# Fitting a nanobody to a charged helix and its neighbors

How do you grip a surface where acidic side chains, an arginine and oily patches lie side by side? A binder must replace the water it strips from charged groups while covering the nonpolar ones. That is the problem posed by this site, formed by helix, strands and loops, on a DUF6894 domain-containing protein from Mesorhizobium. All structures and binding outcomes here are computed, not measured.

The target: MKRYYFDLQNGDGTVPDDDGQLFESREQARAEAIRILQDVAQDEMPDCDFVKITVKVRDEIGAQMFEASLVLTSGWSV

The starting nanobody: EVQLQASGGGLVQPGGSLRLSCAASGIGVDRLVMSWYRQAPGKQREVVATISISGSTSYQDSVEGRFTISRDMAKNTVYLQMNSLKPEDTAVYFCNAKDVPRGGVEYWGQGTQVTVSS

Computed backbone of the complex, before any changes:
């Protein structure tokens, strides 16, 4: 078990993870980061023309080991 | 408002089983990191089991193989199945939720007493 930290960047702000979570592997932490990203994206309204959400995974010594982003762009075709 | 209600504690003989329930309201349990904690008399509160948003589970070494954390989305409830109970499992058990996607806000349920005694 190792502790991983999930920092969230959502267009307007950054939310650092001060507590972390225990996982058996970095692959499990990666899967959690993707699920967090999907969960945050559910709260973004489709009527925004640009949304970028990023989850960064840090290990116990503070080194970033994984990053995922989800970008939505939209616009009328006229 | 997020609220947690824990239940299912009781008195049981060594080797027995109990299932604790933590009913959540205000948000789906699959949107939270859900944990069970326990606090024995004279000891600090300690994490017993956790289920992550993606469904990964972790356990304290002393309960691994005997306890199982799970969740039921239809009932919006998290369970702790406790098998092969020992006197050292005697404690007040607490349900905890952490809203990691929304800033890590923590919620606690009321404690439920588990007593393992002859």
């Amino acid at each position: 078990m190792k502790r991983y930290y999930f920092d969230l960047q959502n267009g307007d702000g950054t939310v650092p993870d001060d507590d972390g979570q225990l996982f058996e592997s970095r692959e499990q932490a990666r899967a959690e980061a993707i699920r967090i990203l999907q969960d945050v994206a559910q709260d973004e309204m489709p009527d925004c023309d640009f949304v970028k959400i990023t989850v960064k995974v840090r290990d116990e010594i503070g080194a970033q080991m994984f990053e995922a982003s989800l970008v939505l762009t939209s616009g009328w075709s006229v | 408002e997020v609220q947690l209600q824990a239940s299912g504690g009781g008195l049981v003989q060594p080797g027995g089983s109990l299932r604790l329930s933590c009913a959540a309201s205000g948000i789906g349990v699959d949107r939270l990191v859900m944990s069970w904690y326990r606090q024995a008399p004279g000891k600090q509160r300690e994490v017993v089991a956790t289920i992550s948003i993606s469904g990964s589970t972790s356990y304290q070494d002393s309960v691994e193989g005997r306890f199982t954390i799970s969740r039921d989305m239809a009932k919006n409830t998290v369970y702790l199945q406790m098998n092969s109970l020992k006197p050292e499992d005697t404690a007040v058990y607490f349900c905890n939720a952490k809203d990691v996607p929304r800033g890590g806000v923590e919620y606690w349920g009321q404690g439920t007493q588990v007593t393992v005694s002859s």

Numbering runs sequentially along each chain, not by an antibody scheme. Each step makes one or more swaps in the current lead, the best nanobody so far, within its binding loops, CDR1 to CDR3. Swaps are discarded unless noted.

## The loops facing target Arg35 and Phe23

What happens on changing aspartate 30 to tyrosine and serine 56 to threonine? The variant is expected to be a far weaker binder. Originally, Asp30 grazes target Arg35 and Ser56 rests against target Phe23. The variant cannot be placed reliably, so its contacts offer no explanation.

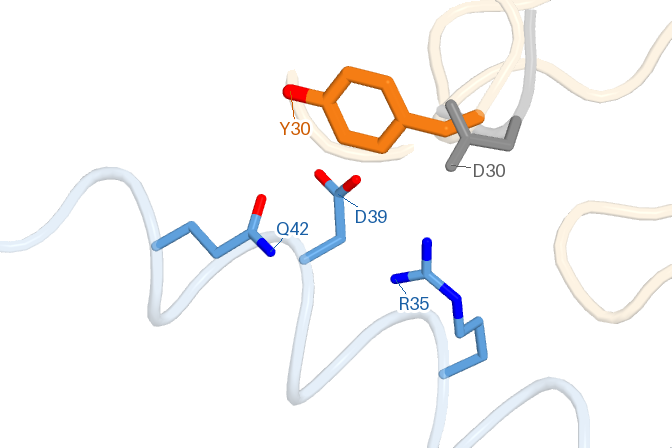
Aspartate 30 to tyrosine, overlaid on the earlier pose, with the old side chain gray, the new one orange and target Arg35, Asp39 and Gln42 blue. These views use one predicted model apiece and draw its polar contacts as dashes; the discussion ignores those that don't recur across predictions.

What about aspartate 30 to tryptophan with valine 100 to tyrosine? This pair is computed to be strongly unfavorable. Val100 had touched target Ile36, and now no dependable arrangement emerges. Either large ring might crowd the interface.

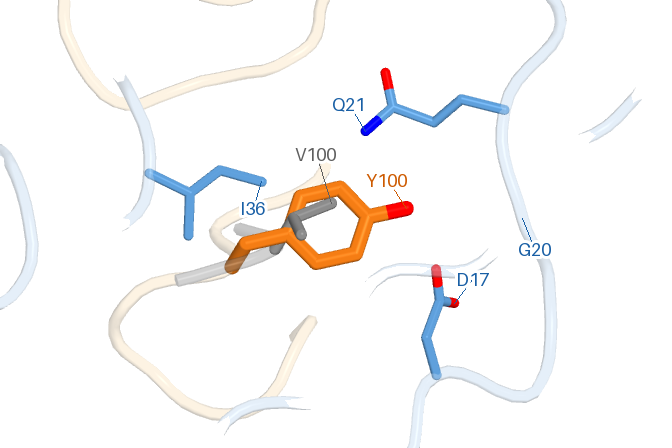
Valine 100 to tyrosine, overlaid on the earlier pose near target Gln21 and Ile36.

How does serine 52 to tyrosine fare? A much weaker binder is expected. Ser52 lies against target Phe23 and hydrogen-bonds to target Glu32. Tyrosine carries its hydroxyl much farther out, probably too far for that bond, though its placement is uncertain.

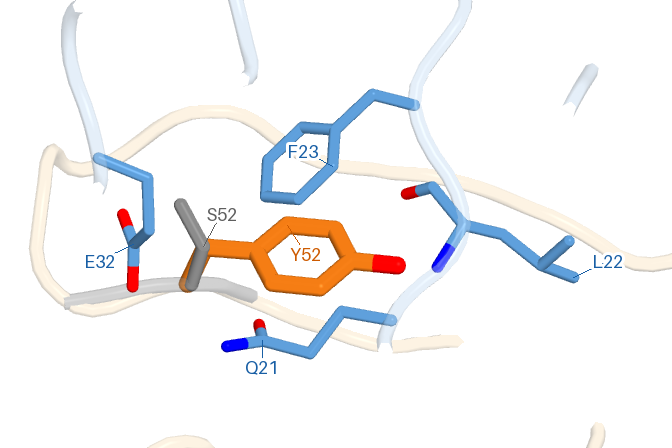
Serine 52 to tyrosine, overlaid on the earlier pose near target Phe23 and Glu32.

What follows from isoleucine 53 to methionine with proline 101 to alanine? The pair is computed to be favorable, and both swaps enter the current lead. Met53 keeps the backbone hydrogen bond to target Glu32 and the contact with Arg35, and also reaches Ile36 and Asp39. Ala101 touches target Asp39 as proline did, while binder Glu64 no longer sits near the like-charged target Glu24. Methionine's flexible chain plausibly lies better along the helix, but neither swap is tested alone.

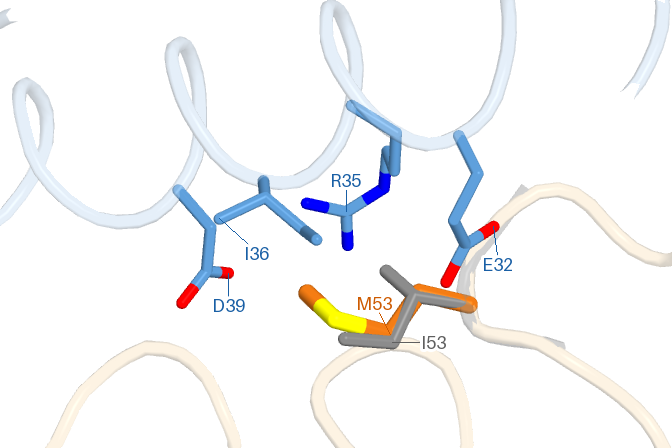
Isoleucine 53 to methionine, beside target Glu32, Arg35, Ile36 and Asp39.

And aspartate 30 to asparagine with serine 58 to leucine? This design is expected to be a far weaker binder. In the current lead, Asp30 makes a salt bridge and a backbone hydrogen bond with target Arg35, while Ser58 touches target Met1. Lost charge or added bulk could matter, but there is no trustworthy structure to decide.

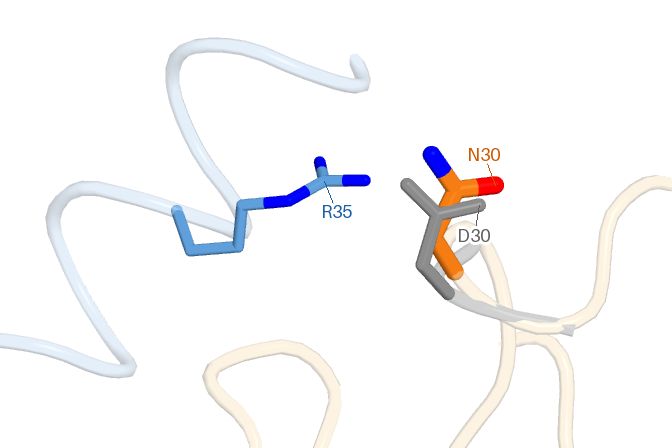
Aspartate 30 to asparagine, overlaid on the earlier pose near target Arg35.

## The acidic side chains of the target helix

What comes of serine 52 to arginine with valine 100 to leucine? The combination is computed to be unfavorable, and the nanobody sits differently. Arg52 leaves target Phe23 and Glu32 for Asp43 and Glu44, forming a salt bridge with Asp43 and a hydrogen bond to its backbone. Leu100 meets target Val40 and Asp43 instead of Ile36. The new contacts apparently do not repay the old.

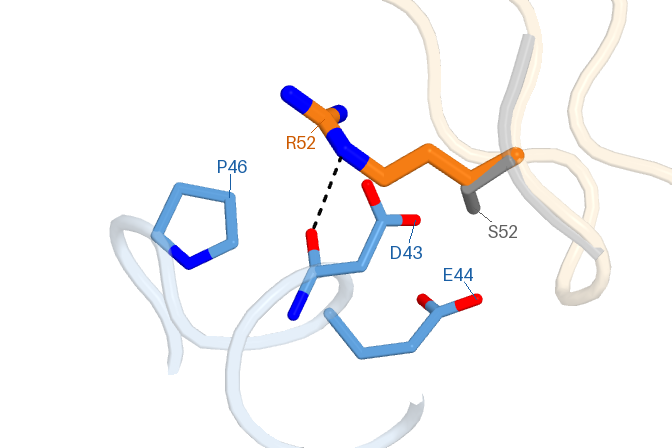
Serine 52 to arginine near target Asp43, Glu44 and Pro46, with the old binder overlaid on the new pose.

Does changing arginine 102 to lysine matter? It is computed to be strongly unfavorable. Arg102 forms salt bridges with target Asp39 and Asp43 and hydrogen-bonds to the Asp39 backbone. Lysine keeps the charge but yields no reliable placement, suggesting that arginine's broad guanidinium group is needed to span these partners.

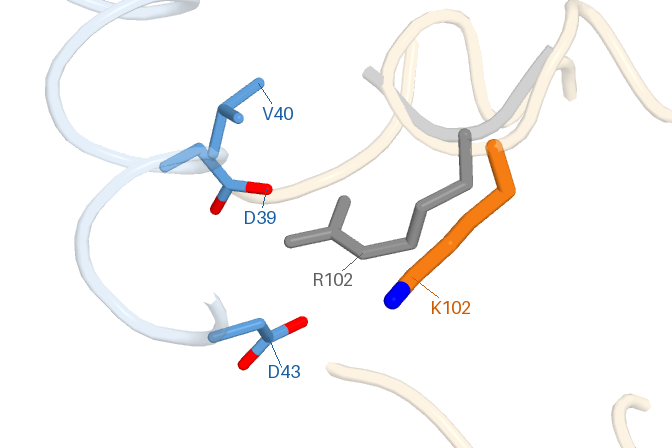
Arginine 102 to lysine, overlaid on the earlier pose near target Asp39, Val40 and Asp43.

What does serine 54 to glycine do? The result is expected to be a much weaker binder, with no settled pose. Ser54 hydrogen-bonds to target Glu32 through both backbone and side chain, and rests against Glu32 and Arg35. Glycine removes the hydroxyl and may also loosen the loop.

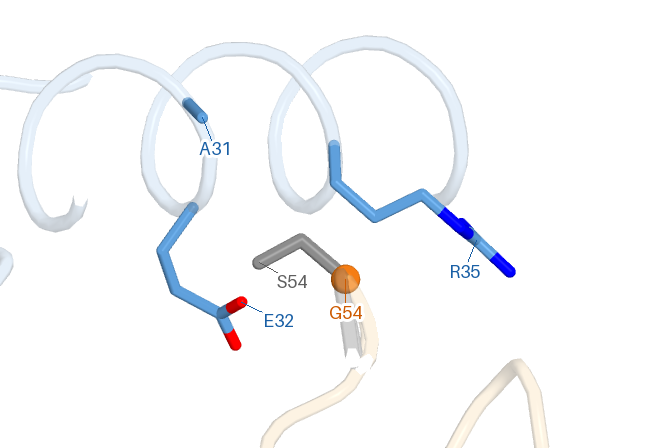
Serine 54 to glycine, overlaid on the earlier pose near target Ala31, Glu32 and Arg35.

And serine 54 to alanine? This too is computed to be strongly unfavorable, again without a dependable structure. Alanine lacks glycine's flexibility, so the shared loss of the hydroxyl that bonds to target Glu32 is the likelier explanation.

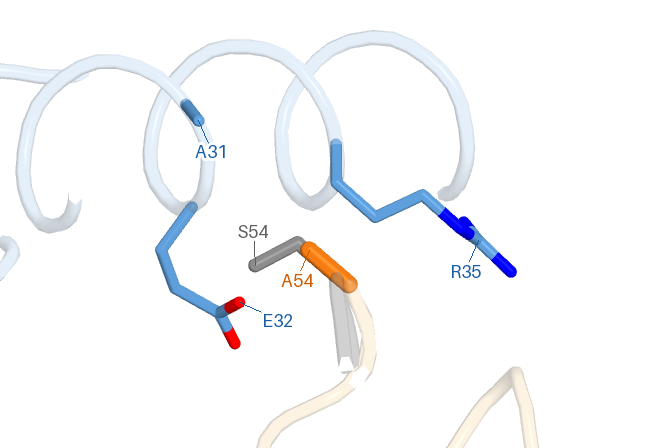
Serine 54 to alanine, overlaid on the earlier pose near target Ala31, Glu32 and Arg35.

## Where target strand meets helix

How does serine 56 to phenylalanine turn out? It is expected to give a stronger binder, and Phe56 joins the current lead. Serine touched only target Phe23, whereas the ring also reaches Gln28 and Ala31. Covering this partly nonpolar patch probably explains the gain. Binder Ser54 fits less closely against target Glu32 but keeps its hydrogen bonds.

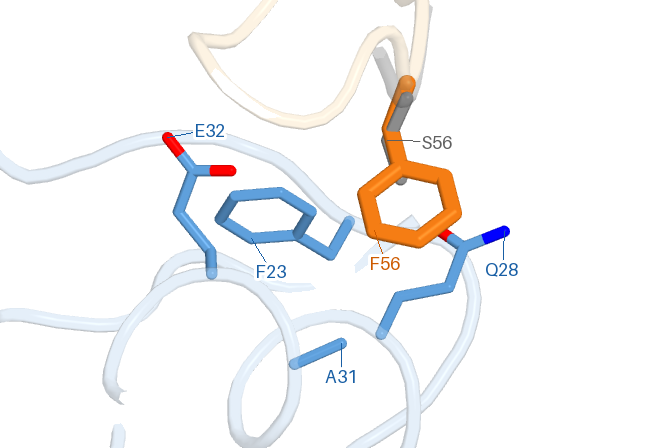
Serine 56 to phenylalanine, beside target Phe23, Gln28, Ala31 and Glu32.

What about aspartate 30 to tyrosine with serine 58 to tyrosine? Together they are computed to be strongly unfavorable. The swaps remove the charge paired with target Arg35 and put a ring where serine met target Met1. With the pose unresolved, neither can be singled out.

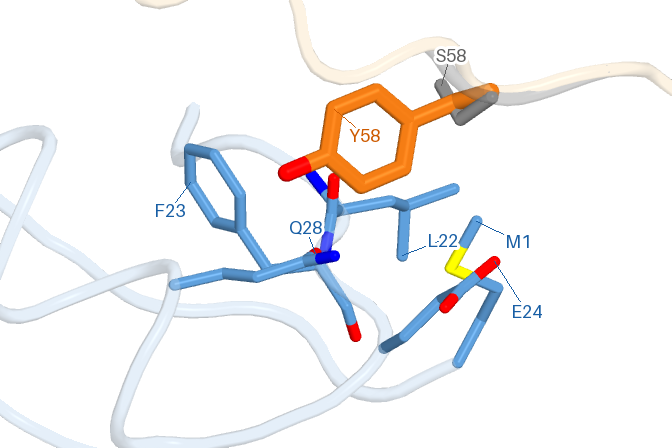
Serine 58 to tyrosine, overlaid on the earlier pose near target Met1, Phe23 and Glu24.

What is the effect of serine 52 to glycine? A far weaker binder is expected. Gly52 only brushes target Gln21 and Glu32, losing the Glu32 hydrogen bond and the Phe23 contact. Smallness alone seems insufficient here.

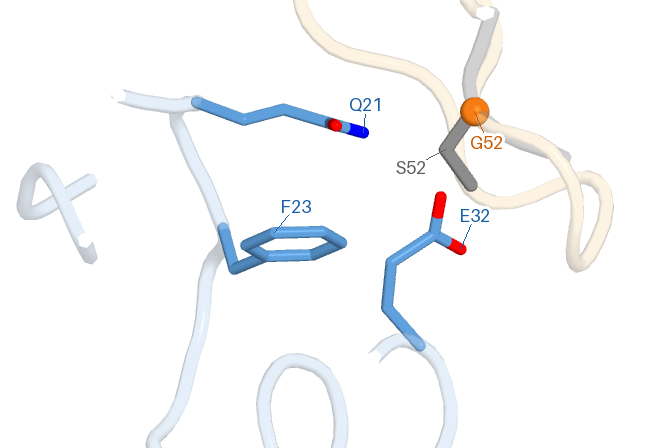
Serine 52 to glycine, beside target Gln21, Phe23 and Glu32.

How do valine 33 to serine and serine 58 to tryptophan fare? This step is computed to be strongly unfavorable and leaves no credible placement. Val33 had leaned on target Gln21, and Ser58 on target Met1. Bulk at position 58 is a recurring suspect, but it always arrives with another swap.

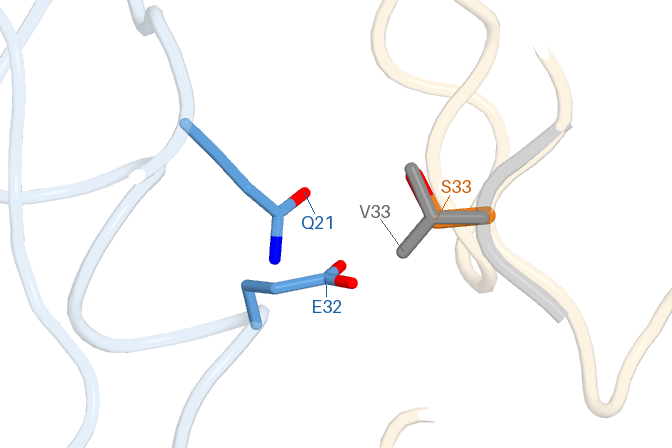
Valine 33 to serine, overlaid on the earlier pose near target Gln21 and Glu32.

## Charged and polar contacts across the site

What happens with aspartate 30 to methionine and arginine 31 to glutamate? The variant is expected to be a weaker binder. Met30 keeps the backbone hydrogen bond to target Arg35 but loses the salt bridge. Arg31 had paired with target Asp39 and Asp43, whereas Glu31 puts negative charge beside Asp39. Binder Arg102 also loses its bridge to that aspartate. Poorer charge matching is the likely cause.

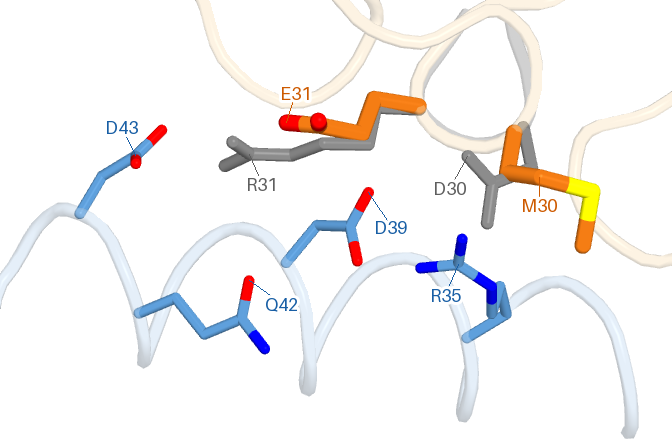
Arginine 31 to glutamate and aspartate 30 to methionine, beside target Arg35, Asp39 and Asp43.

And serine 52 to threonine with arginine 102 to valine? The pair is computed to be unfavorable. Thr52 preserves the contact with target Phe23 and the hydrogen bond to Glu32. Val102 gives up the salt bridges and finds no lasting partner, and binder Ala101 loses touch with target Asp39. That points toward position 102, although threonine is not tested alone.

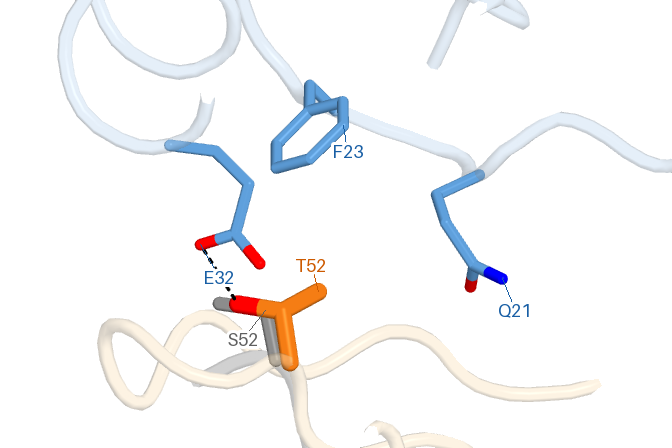
Serine 52 to threonine, beside target Gln21, Phe23 and Glu32.

What results from serine 52 to aspartate with serine 54 to valine? This is expected to be a much weaker binder, of uncertain orientation. Both hydroxyls that bonded to target Glu32 disappear, and the new aspartate may repel it.

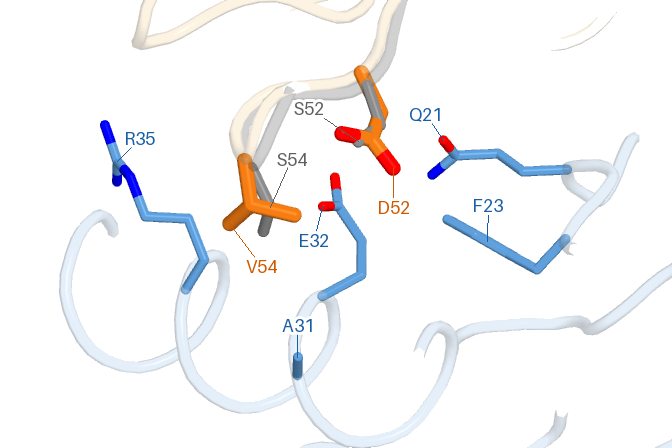
Serine 54 to valine and serine 52 to aspartate, overlaid on the earlier pose near target Phe23, Glu32 and Arg35.

How does lysine 98 to arginine compare? It is computed to be roughly neutral, so lysine stays. Arg98 retains the salt bridge with target Asp19 and lies more snugly against it, to no evident benefit. Either positive side chain seems to serve.

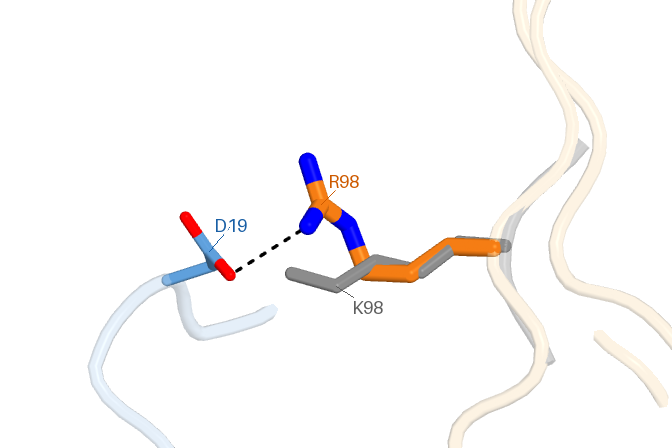
Lysine 98 to arginine, beside target Asp19.

What does methionine 53 to glutamine do? A weaker binder is expected. Gln53 keeps the backbone bond to target Glu32 and adds a hydrogen bond to Asp39, but loses methionine's close fit against Arg35, Ile36 and Asp39. Binder Ala101 gains contact with target Val40, while binder Arg102 loses its bridge to target Asp39. The polar bond apparently does not offset these losses.

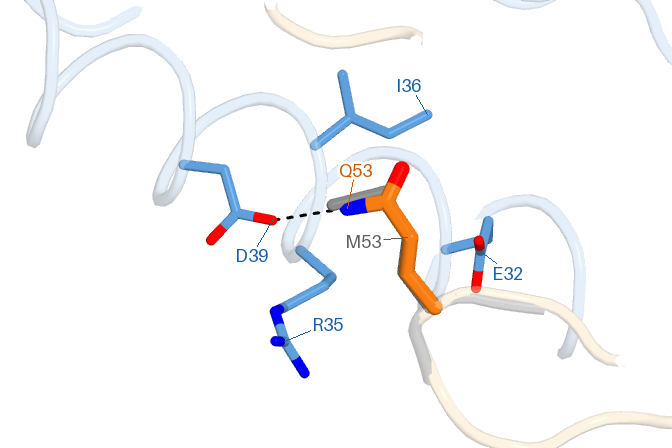
Methionine 53 to glutamine, beside target Glu32, Arg35, Ile36 and Asp39.

## What this target wants

The best design carries Met53, Phe56 and Ala101, and is expected to be a far stronger binder than the starting nanobody.

Its sequence: EVQLQASGGGLVQPGGSLRLSCAASGIGVDRLVMSWYRQAPGKQREVVATISMSGFTSYQDSVEGRFTISRDMAKNTVYLQMNSLKPEDTAVYFCNAKDVARGGVEYWGQGTQVTVSS

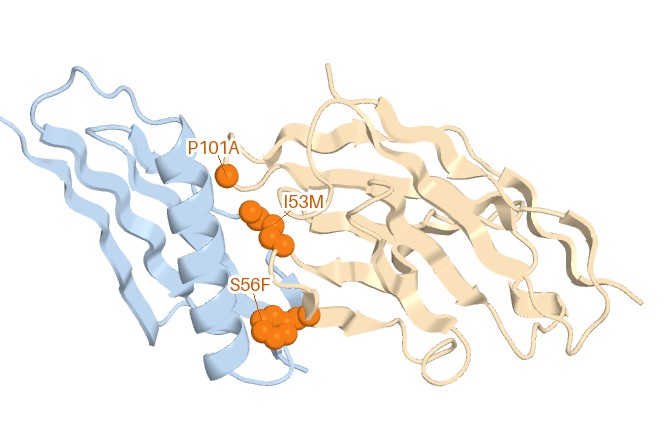
The whole final complex, with the target pale blue, the binder pale orange and the side chains that differ from the start as orange spheres.

The predictions favor small hydroxyl-bearing side chains at binder positions 52 and 54, where serines hydrogen-bond to target Glu32. Around them, they favor nonpolar coverage: methionine at 53 along the helix, and phenylalanine at 56 over target Phe23, Gln28 and Ala31. Binder Val33, Val100 and Ala101 supply compact supporting contacts.

They also favor matched charges: binder Asp30 against target Arg35, arginines at 31 and 102 against target Asp39 and Asp43, and lysine or arginine at 98 against target Asp19.

They argue against removing the hydroxyls at 52 and 54, putting a large residue at 52, or using glutamine at 53 or lysine at 102. Replacing Asp30, making position 31 acidic and enlarging Ser58 also look risky, although that evidence comes only from paired swaps.